Target, a DUF3168 domain-containing protein from Lactobacillaceae: MPDQELFDRLYQLAQQLGYRVYDHLPMESEPVDYPFVVISDVTLVPATYKDSLGGHFTIDLHVWASGDNRYLVAQIINGLSRLGRGLFLTPHFRFQGRPGANQQQILVDQSVPDTVLMHGVLTLTYDLC

Starting nanobody, numbered sequentially along the chain: QVQLVESGGGLVRPGGSLRLSCAASGSSSRFDIMGWYRQAPGKQRELVARIKFTGITDYADSVKGRFTISRDNAKNAVYLQMNSLKPEDTAVYYCNAKGPGRRGRDYWGQGTQVTVSS

The predicted pose of the binder on its target:
């Protein structure tokens, strides 16, 4: 399945870049070292009138860092964004990154009691070749 | 504990408009994707619209051009503006939110009834 291979390869590559990577948000009871990355499931977005390709795959990468470190989150997002550029190969598929379609956002996250975190989200977009 | 609370459903005439709102309660939650599903009597629940944290949207073909989804990430809220309503839009509309990660949990609201009738 192309979506599963895309996820697995991105997970592996993010780990190879040196990031602490999860496929789920750590539980509140788990000790966690900042920063860390959570990689979400792949979403197939159907073609629109503006896009003559037969749809594209999107994947969100979430980054958390301690609350006074917006710069670190931005650096991590910039590094991860490179994974959405150019040709991207998996065991059975070829993907073409669409960096012009990528999106990002950084917000303060106060969801953890007595803790301020910076939360970044990067959406990478790919076409199946 | 995450609870999704929907509001804004009701009875409208064909051609009318409604705005659905859904807010998440719970101090520990951020959502990767939020959206609206609907279920008409005797049918399976179907996607209406969904929106990623970064604002990327996906709509069912049957609602494109008539419905607009939006979200407010600071409030963990999602909205559905429904214009040019048709009788076939009659259904229970459910708010959905999925946590970050491949195995992120799905959360569902209780549903709000939308009825489009003369």
């Amino acid at each position: 399945m192309p979506d599963q291979e895309l996820f697995d390869r991105l997970y592996q590559l993010a780990q190879q870049l040196g990031y602490r990577v999860y496929d789920h948000l750590p539980m509140e009871s788990e000790p966690v070292d900042y920063p860390f990355v959570v990689i979400s499931d792949v979403t197939l977005v159907p073609a629109t009138y503006k896009d003559s390709l037969g749809g594209h795959f999107t994947i969100d990468l979430h980054v958390w860092a301690s609350g006074d470190n917006r710069y670190l989150v931005a650096q991590i997002i910039n590094g991860l964004s490179r994974l959405g550029r150019g040709l991207f190969l998996t065991p059975h598929f070829r993907f073409q990154g669409r960096p012009g379609a990528n999106q990002q956002q950084i917000l303060v996250d106060q969801s953890v009691p007595d803790t301020v975190l910076m939360h970044g989200v990067l959406t990478l977009t790919y076409d199946l070749c | 504990q995450v609870q999704l609370v929907e509001s804004g459903g009701g009875l409208v005439r064909p051609g009318g408009s409604l705005r659905l709102s859904c807010a998440a309660s719970g101090s520990s939650s951020r959502f990767d994707i939020m959206g609206w599903y609907r279920q008409a009597p005797g049918k399976q629940r179907e996607l209406v619209a969904r929106i990623k944290f970064t604002g990327i949207t996906d709509y069912a073909d049957s609602v494109k051009g008539r419905f607009t989804i939006s979200r407010d990430n600071a409030k963990n809220a999602v909205y559905l503006q429904m214009n040019s309503l048709k009788p076939e839009d009659t259904a229970v509309y459910y708010c959905n939110a999925k946590g970050p990660g491949r195995r992120g949990r799905d959360y569902w609201g209780q549903g709000t009834q939308v009825t489009v009738s003369s």

All structures and outcomes here are predictions, and none comes from a measurement.

## Variant 1

The predicted change in binding for K52->R with P100->I is an increase. In CDR2, R52 keeps the lysine's salt bridge to target D60 and hydrogen bond to T43, and also reaches T58. In CDR3, P100 lies against target H62 and W64, whereas I100 lies against V38 and H62. A branched hydrocarbon plausibly suits that partly nonpolar surface, but neither edit can be credited alone. Both carry forward into the parent, the best design so far.

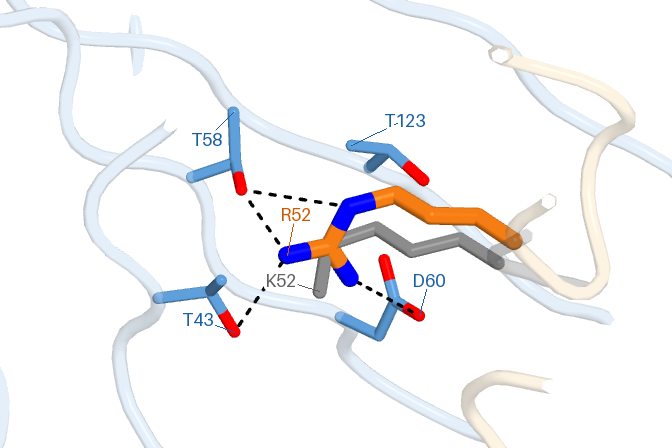
K52->R beside target T43, T58, D60 and T123, with the old side chain gray, the new one orange and target residues blue. Here and below, any dashes link polar atoms that lie close in one sampled model; a bond that most other predictions lack is treated as absent in the text.

## Variant 2

What R52->S is predicted to do to binding is strengthen it. The serine gives up the arginine's bonds to target T43, T58 and D60 and forms no lasting contact of its own. Elsewhere, binder F53 gains packing with target H62, and framework N73 with target L107. Removing a long, charged side chain may let the neighboring surfaces settle together. S52 is kept.

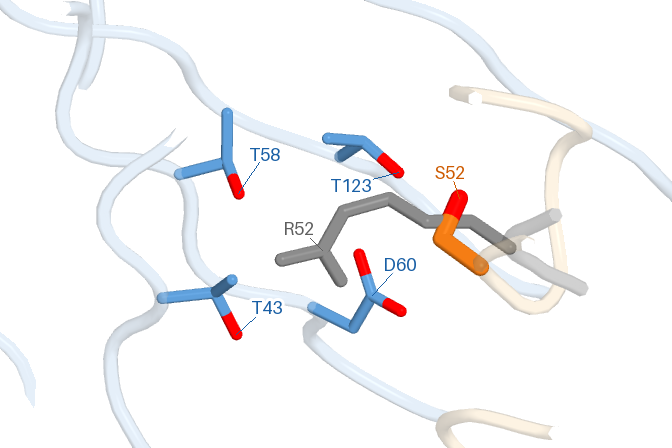
R52->S with target T43, T58, D60 and T123.

## Variant 3

The binder with T57->I and G101->R is predicted to underperform the parent by a wide margin. In CDR2, position 57 loses only a glancing contact with target V45. In CDR3, the backbone hydrogen bond from G101 to target S40 disappears, and R101 rests against target H24 instead. The loop may need glycine's flexibility to approach S40, though the edits are not tested separately. Both are dropped.

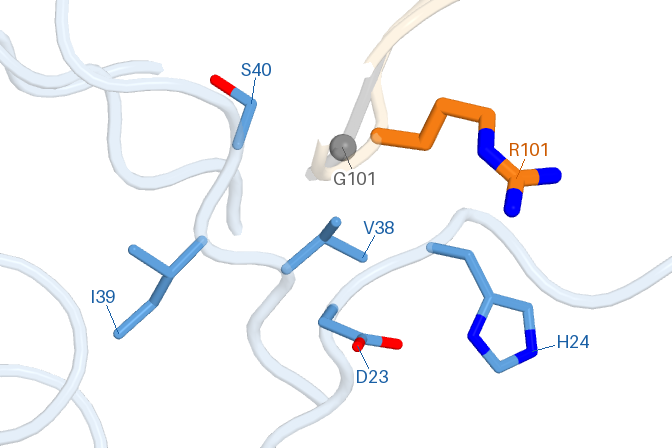
G101->R with target D23, H24, V38, I39 and S40.

## Variant 4

The T54->S mutant is expected to bind less tightly than the parent. In CDR2, T54 hydrogen-bonds to target T123 and fits against Q103, V121 and T123. Serine retains only the packing with T123. Threonine's methyl group probably both fills space on these strands and helps aim the hydroxyl, so even this conservative edit has a cost. T54 stays.

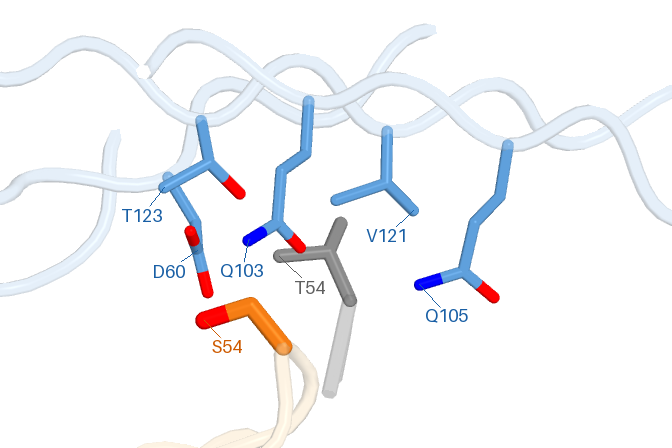
T54->S with target Q103, V121 and T123 among the surrounding residues.

## Variant 5

For S28->E with I100->H, the computed change in binding is a large decrease. In the parent, S28 in CDR1 grazes target S111, and I100 covers target V38, H62 and W64. The variant cannot be placed reliably on the target, so there are no new contacts to explain the loss. A polar ring may suit that patch poorly, or the added negative charge may be unwelcome. Neither edit is kept.

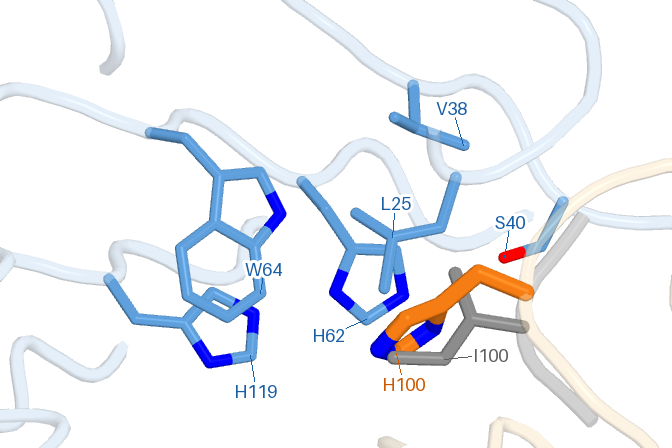
I100->H with target L25, V38, S40, H62, W64 and H119.

## Variant 6

What S28->K does to modelled binding is strengthen it. The longer lysine lies against target S111, which serine only brushes. Binder R30 also gains packing with target D109, and binder R103 a backbone hydrogen bond to target D41. Positive charge may suit this acidic target, although K28 forms no salt bridge. K28 joins the parent.

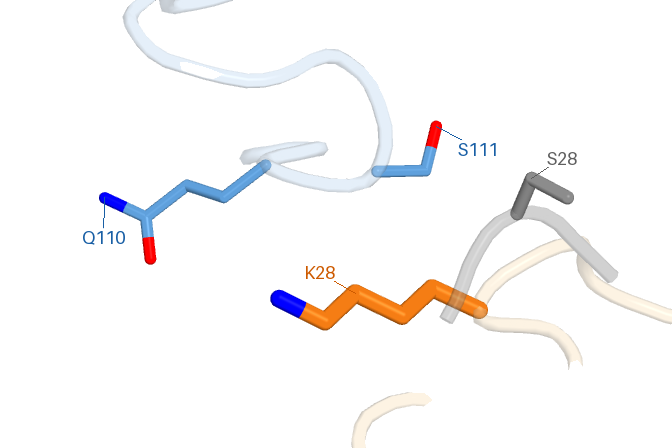
S28->K beside target Q110 and S111.

## Variant 7

The binder with I33->S roughly matches the parent in predicted binding. In CDR1, I33 only skims target T43, and serine has no persistent contact. A few interactions elsewhere go, including the salt bridge from binder R30 to target D109, at no clear cost. The isoleucine appears to contribute little, and the parent is unchanged.

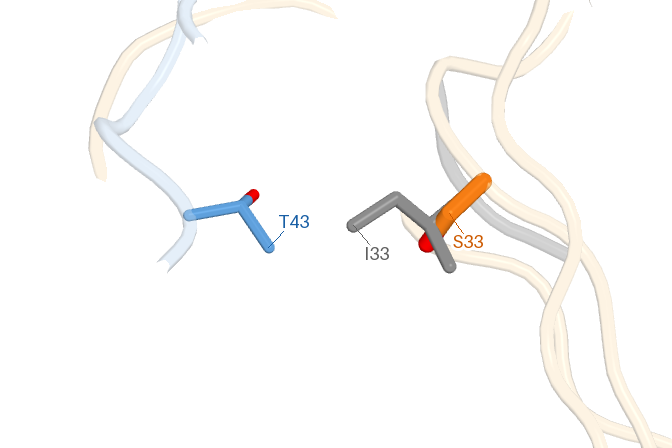
I33->S beside target T43.

## Variant 8

The mutant with I56->Y and I100->L is expected to bind less tightly than the parent. In CDR2, I56 sits against target V45 and T123, whereas the bulkier tyrosine hardly reaches V45. L100 keeps target H62 and W64 but trades V38 for packing and a backbone hydrogen bond with L25. The binder also shifts on the target, suggesting that one or both new shapes fit the original arrangement poorly. Both isoleucines stay.

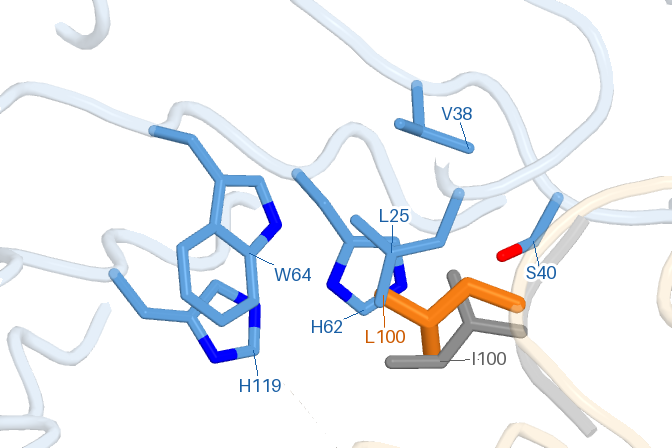
I100->L with target L25, V38, S40, H62, W64 and H119.

## Variant 9

For S29->Y, R30->G and I33->S together, the predicted change in binding is an increase. S29 has only a marginal contact with target S111. Y29 nestles among target L25, P26, F36, W64, V112 and L117, hydrogen-bonds to Y34, and bonds to S111 through its backbone. This hydrophobic pocket offers both a surface for the ring and a partner for the hydroxyl.

G30 surrenders the arginine's contacts with target L107, V108, D109 and H119, including a salt bridge, while S33 again makes no stable contact. Since I33->S alone changes little, the gain probably comes from the other two edits, perhaps with glycine freeing CDR1 to seat the tyrosine. All three carry forward.

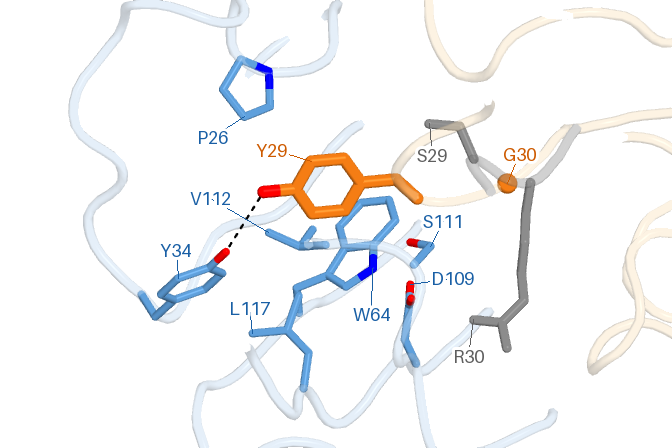
S29->Y and R30->G with target P26, Y34, W64, D109, S111, V112 and L117.

## Variant 10

What K28->G is predicted to do to binding is weaken it. K28 makes only light contact with target L25, E28, S111 and P113. G28 gains a backbone hydrogen bond to S111, while binder Y29 loses its own bond to that residue and its packing with target V112. The lysine may therefore matter mainly by keeping the loop in a shape that suits Y29. K28 stays.

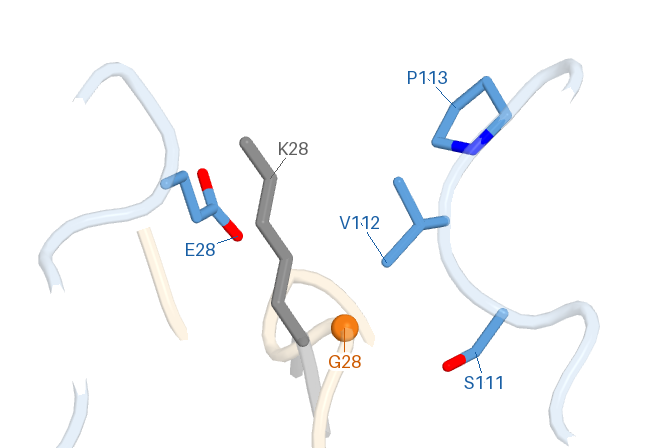
K28->G with target E28, S111, V112 and P113.

## Variant 11

The binder with Y29->S and I100->P is predicted to fall far short of the parent. Both edits restore starting residues. Of the tyrosine's pocket, S29 reaches only target W64, and P100 keeps target L25, H62 and W64 but loses V38. Salt bridges from binder K98 to target D41 and from binder R102 to target D8 also go, although CDR3 gains backbone bonds. The emptied pocket is a likely cause, but proline may share the blame. Neither edit is kept.

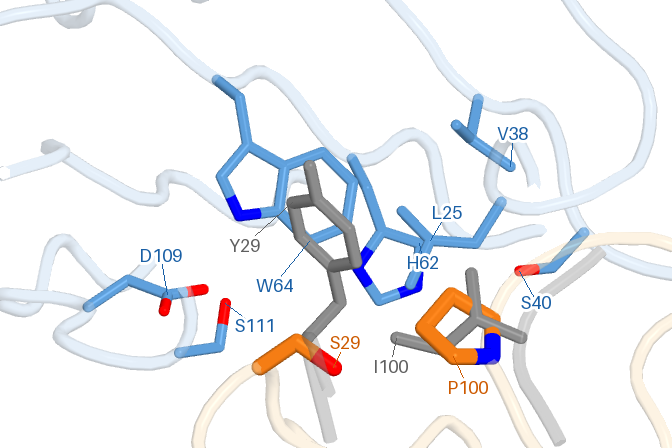
Y29->S and I100->P with target L25, V38, S40, H62, W64, D109 and S111.

## Variant 12

The S27->D mutant is expected to hold the target less tightly than the parent does. Either residue at this CDR1 position merely grazes target S111. However, binder Y29 loses its packing with target P26 and F36 and its hydrogen bond to Y34. The aspartate seems to act indirectly, by disturbing how the loop presents the tyrosine. S27 stays.

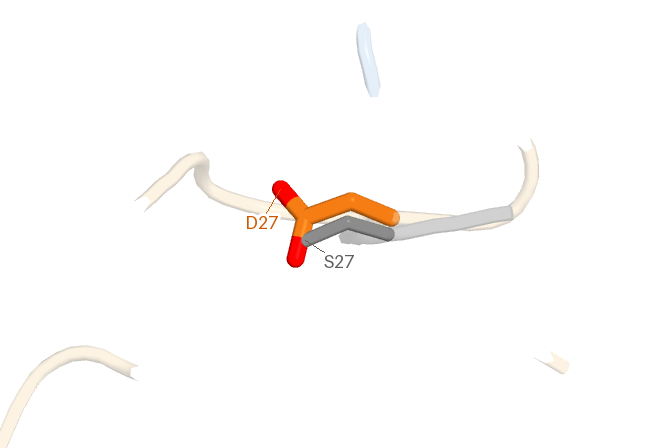
S27->D, with no target residue near enough to be drawn.

## Variant 13

For Y29->F with G30->N, the computed change in binding is a large decrease. F29 holds none of the tyrosine's contacts, and N30 only brushes target H119, where glycine brushes S111. Phenylalanine lacks the hydroxyl that bonds to target Y34, and asparagine may restrict a backbone turn that glycine allows. Either could help dislodge the ring, and both edits are dropped.

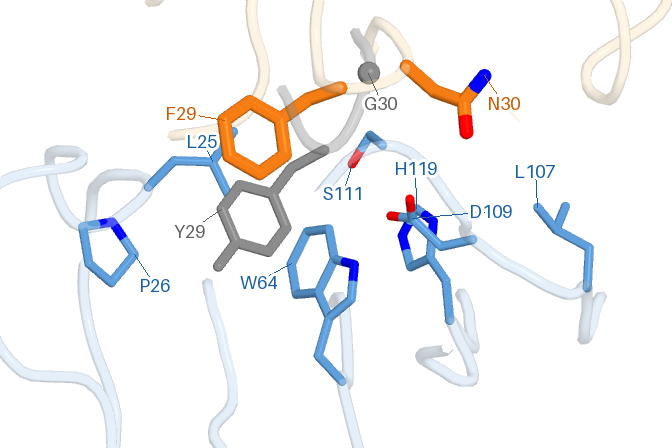
Y29->F and G30->N with target L25, P26, W64, L107, D109, S111 and H119.

## Variant 14

What R103->K does to predicted binding is leave it about as it is. In CDR3, both residues make the same backbone hydrogen bond to target D41. A main-chain contact would be expected to survive an exchange between two long, positive side chains. The parent keeps R103.

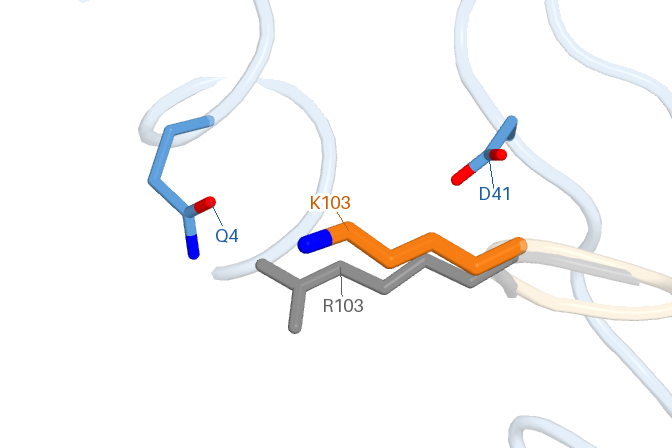
R103->K beside target Q4 and D41.

## Variant 15

The binder with K28->S, Y29->F and S52->T is predicted to underperform the parent. S28 replaces the lysine's light contacts with a backbone hydrogen bond to target S111, and T52, like serine, scarcely meets target D60. F29 lies against target L25, M27, W64 and V112 but lacks the tyrosine's hydrogen bonds and its contacts with P26, F36 and L117.

Phenylalanine can thus reach part of the pocket in a variant that retains G30. The hydroxyl may be what anchors the ring fully, though no variant isolates it. None of these edits is kept.

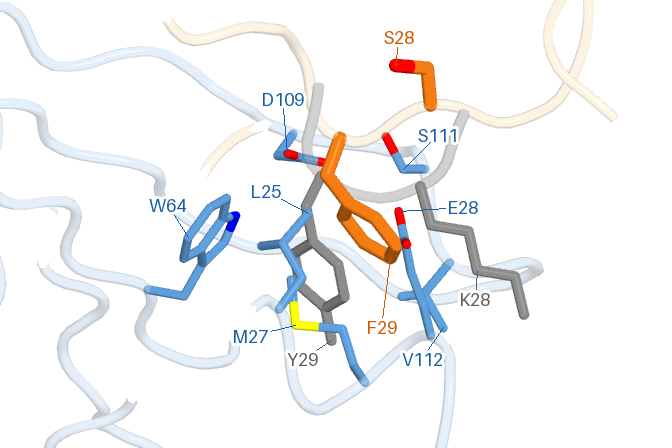
Y29->F and K28->S with target L25, M27, E28, W64, D109, S111 and V112.

## Variant 16

The mutant with Y29->W and D32->L is expected to bind far less tightly than the parent. In the parent's CDR1, Y29 fills its pocket, and D32 hydrogen-bonds to target S40 and H62 despite the like charge of target D60 nearby. No dependable arrangement on the target emerges for the variant, so its contacts cannot explain the loss. Tryptophan may be too large for the pocket, and leucine's side chain cannot make the aspartate's hydrogen bonds. Either edit could be responsible, and both are dropped.

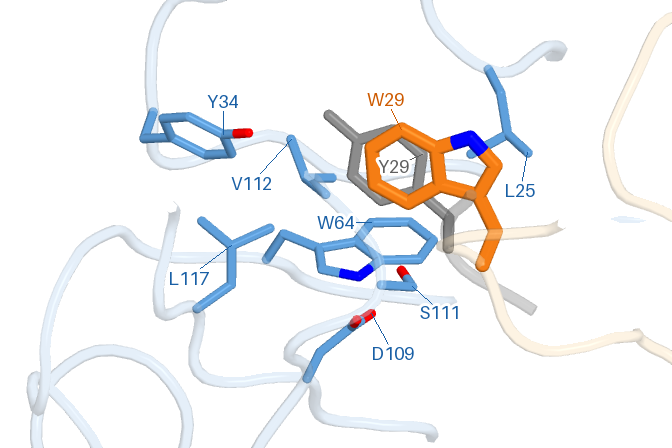
Y29->W, with the variant laid onto the parent's pose, beside target L25, Y34, W64, D109, S111, V112 and L117.

## What the target wants

The best design overall is variant 9, which is predicted to bind far better than the start and has a confidently modelled interface. Its net edits are S28->K, S29->Y, R30->G, I33->S, K52->S and P100->I.

Final sequence: QVQLVESGGGLVRPGGSLRLSCAASGSKYGFDSMGWYRQAPGKQRELVARISFTGITDYADSVKGRFTISRDNAKNAVYLQMNSLKPEDTAVYYCNAKGIGRRGRDYWGQGTQVTVSS

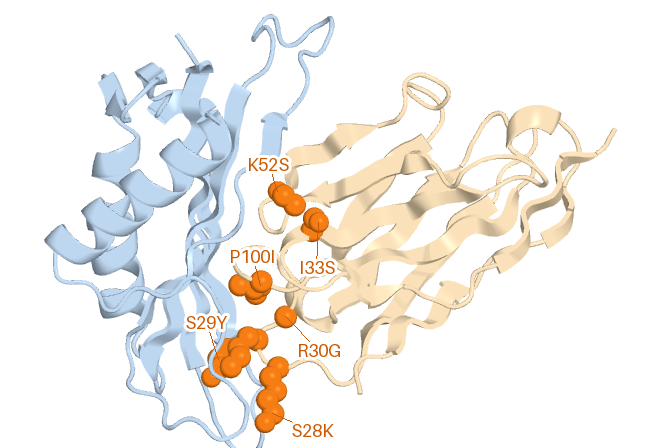
The final complex, with the target pale blue, the binder pale orange and side chains that differ from the start as orange spheres.

In CDR1, the predictions favor tyrosine at 29, filling the pocket around target L25, F36 and W64 and bonding to Y34, with binder S27, K28 and G30 around it. Across the target's strands, they favor branched binder side chains: threonine at 54 against V121 and T123 and, on evidence from combined edits, isoleucine at 56 against V45 and at 100 against V38, H62 and W64. Serine does better than arginine at 52, despite the lost salt bridge.

Binder G101 and R103 hold target S40 and D41 through backbone bonds, and binder D32 supplies a polar partner for target S40 and H62. Binder F53, N73, K98 and R102 also carry contacts, but are never varied. Position 33 tolerates serine, and 103 tolerates lysine.

The predictions argue against aspartate at 27, glycine at 28 and serine at 54. Less directly, because other edits accompany them, they also disfavor replacing Y29, enlarging G30 or G101, placing glutamate at 28 or leucine at 32, and exchanging the isoleucines at 56 and 100.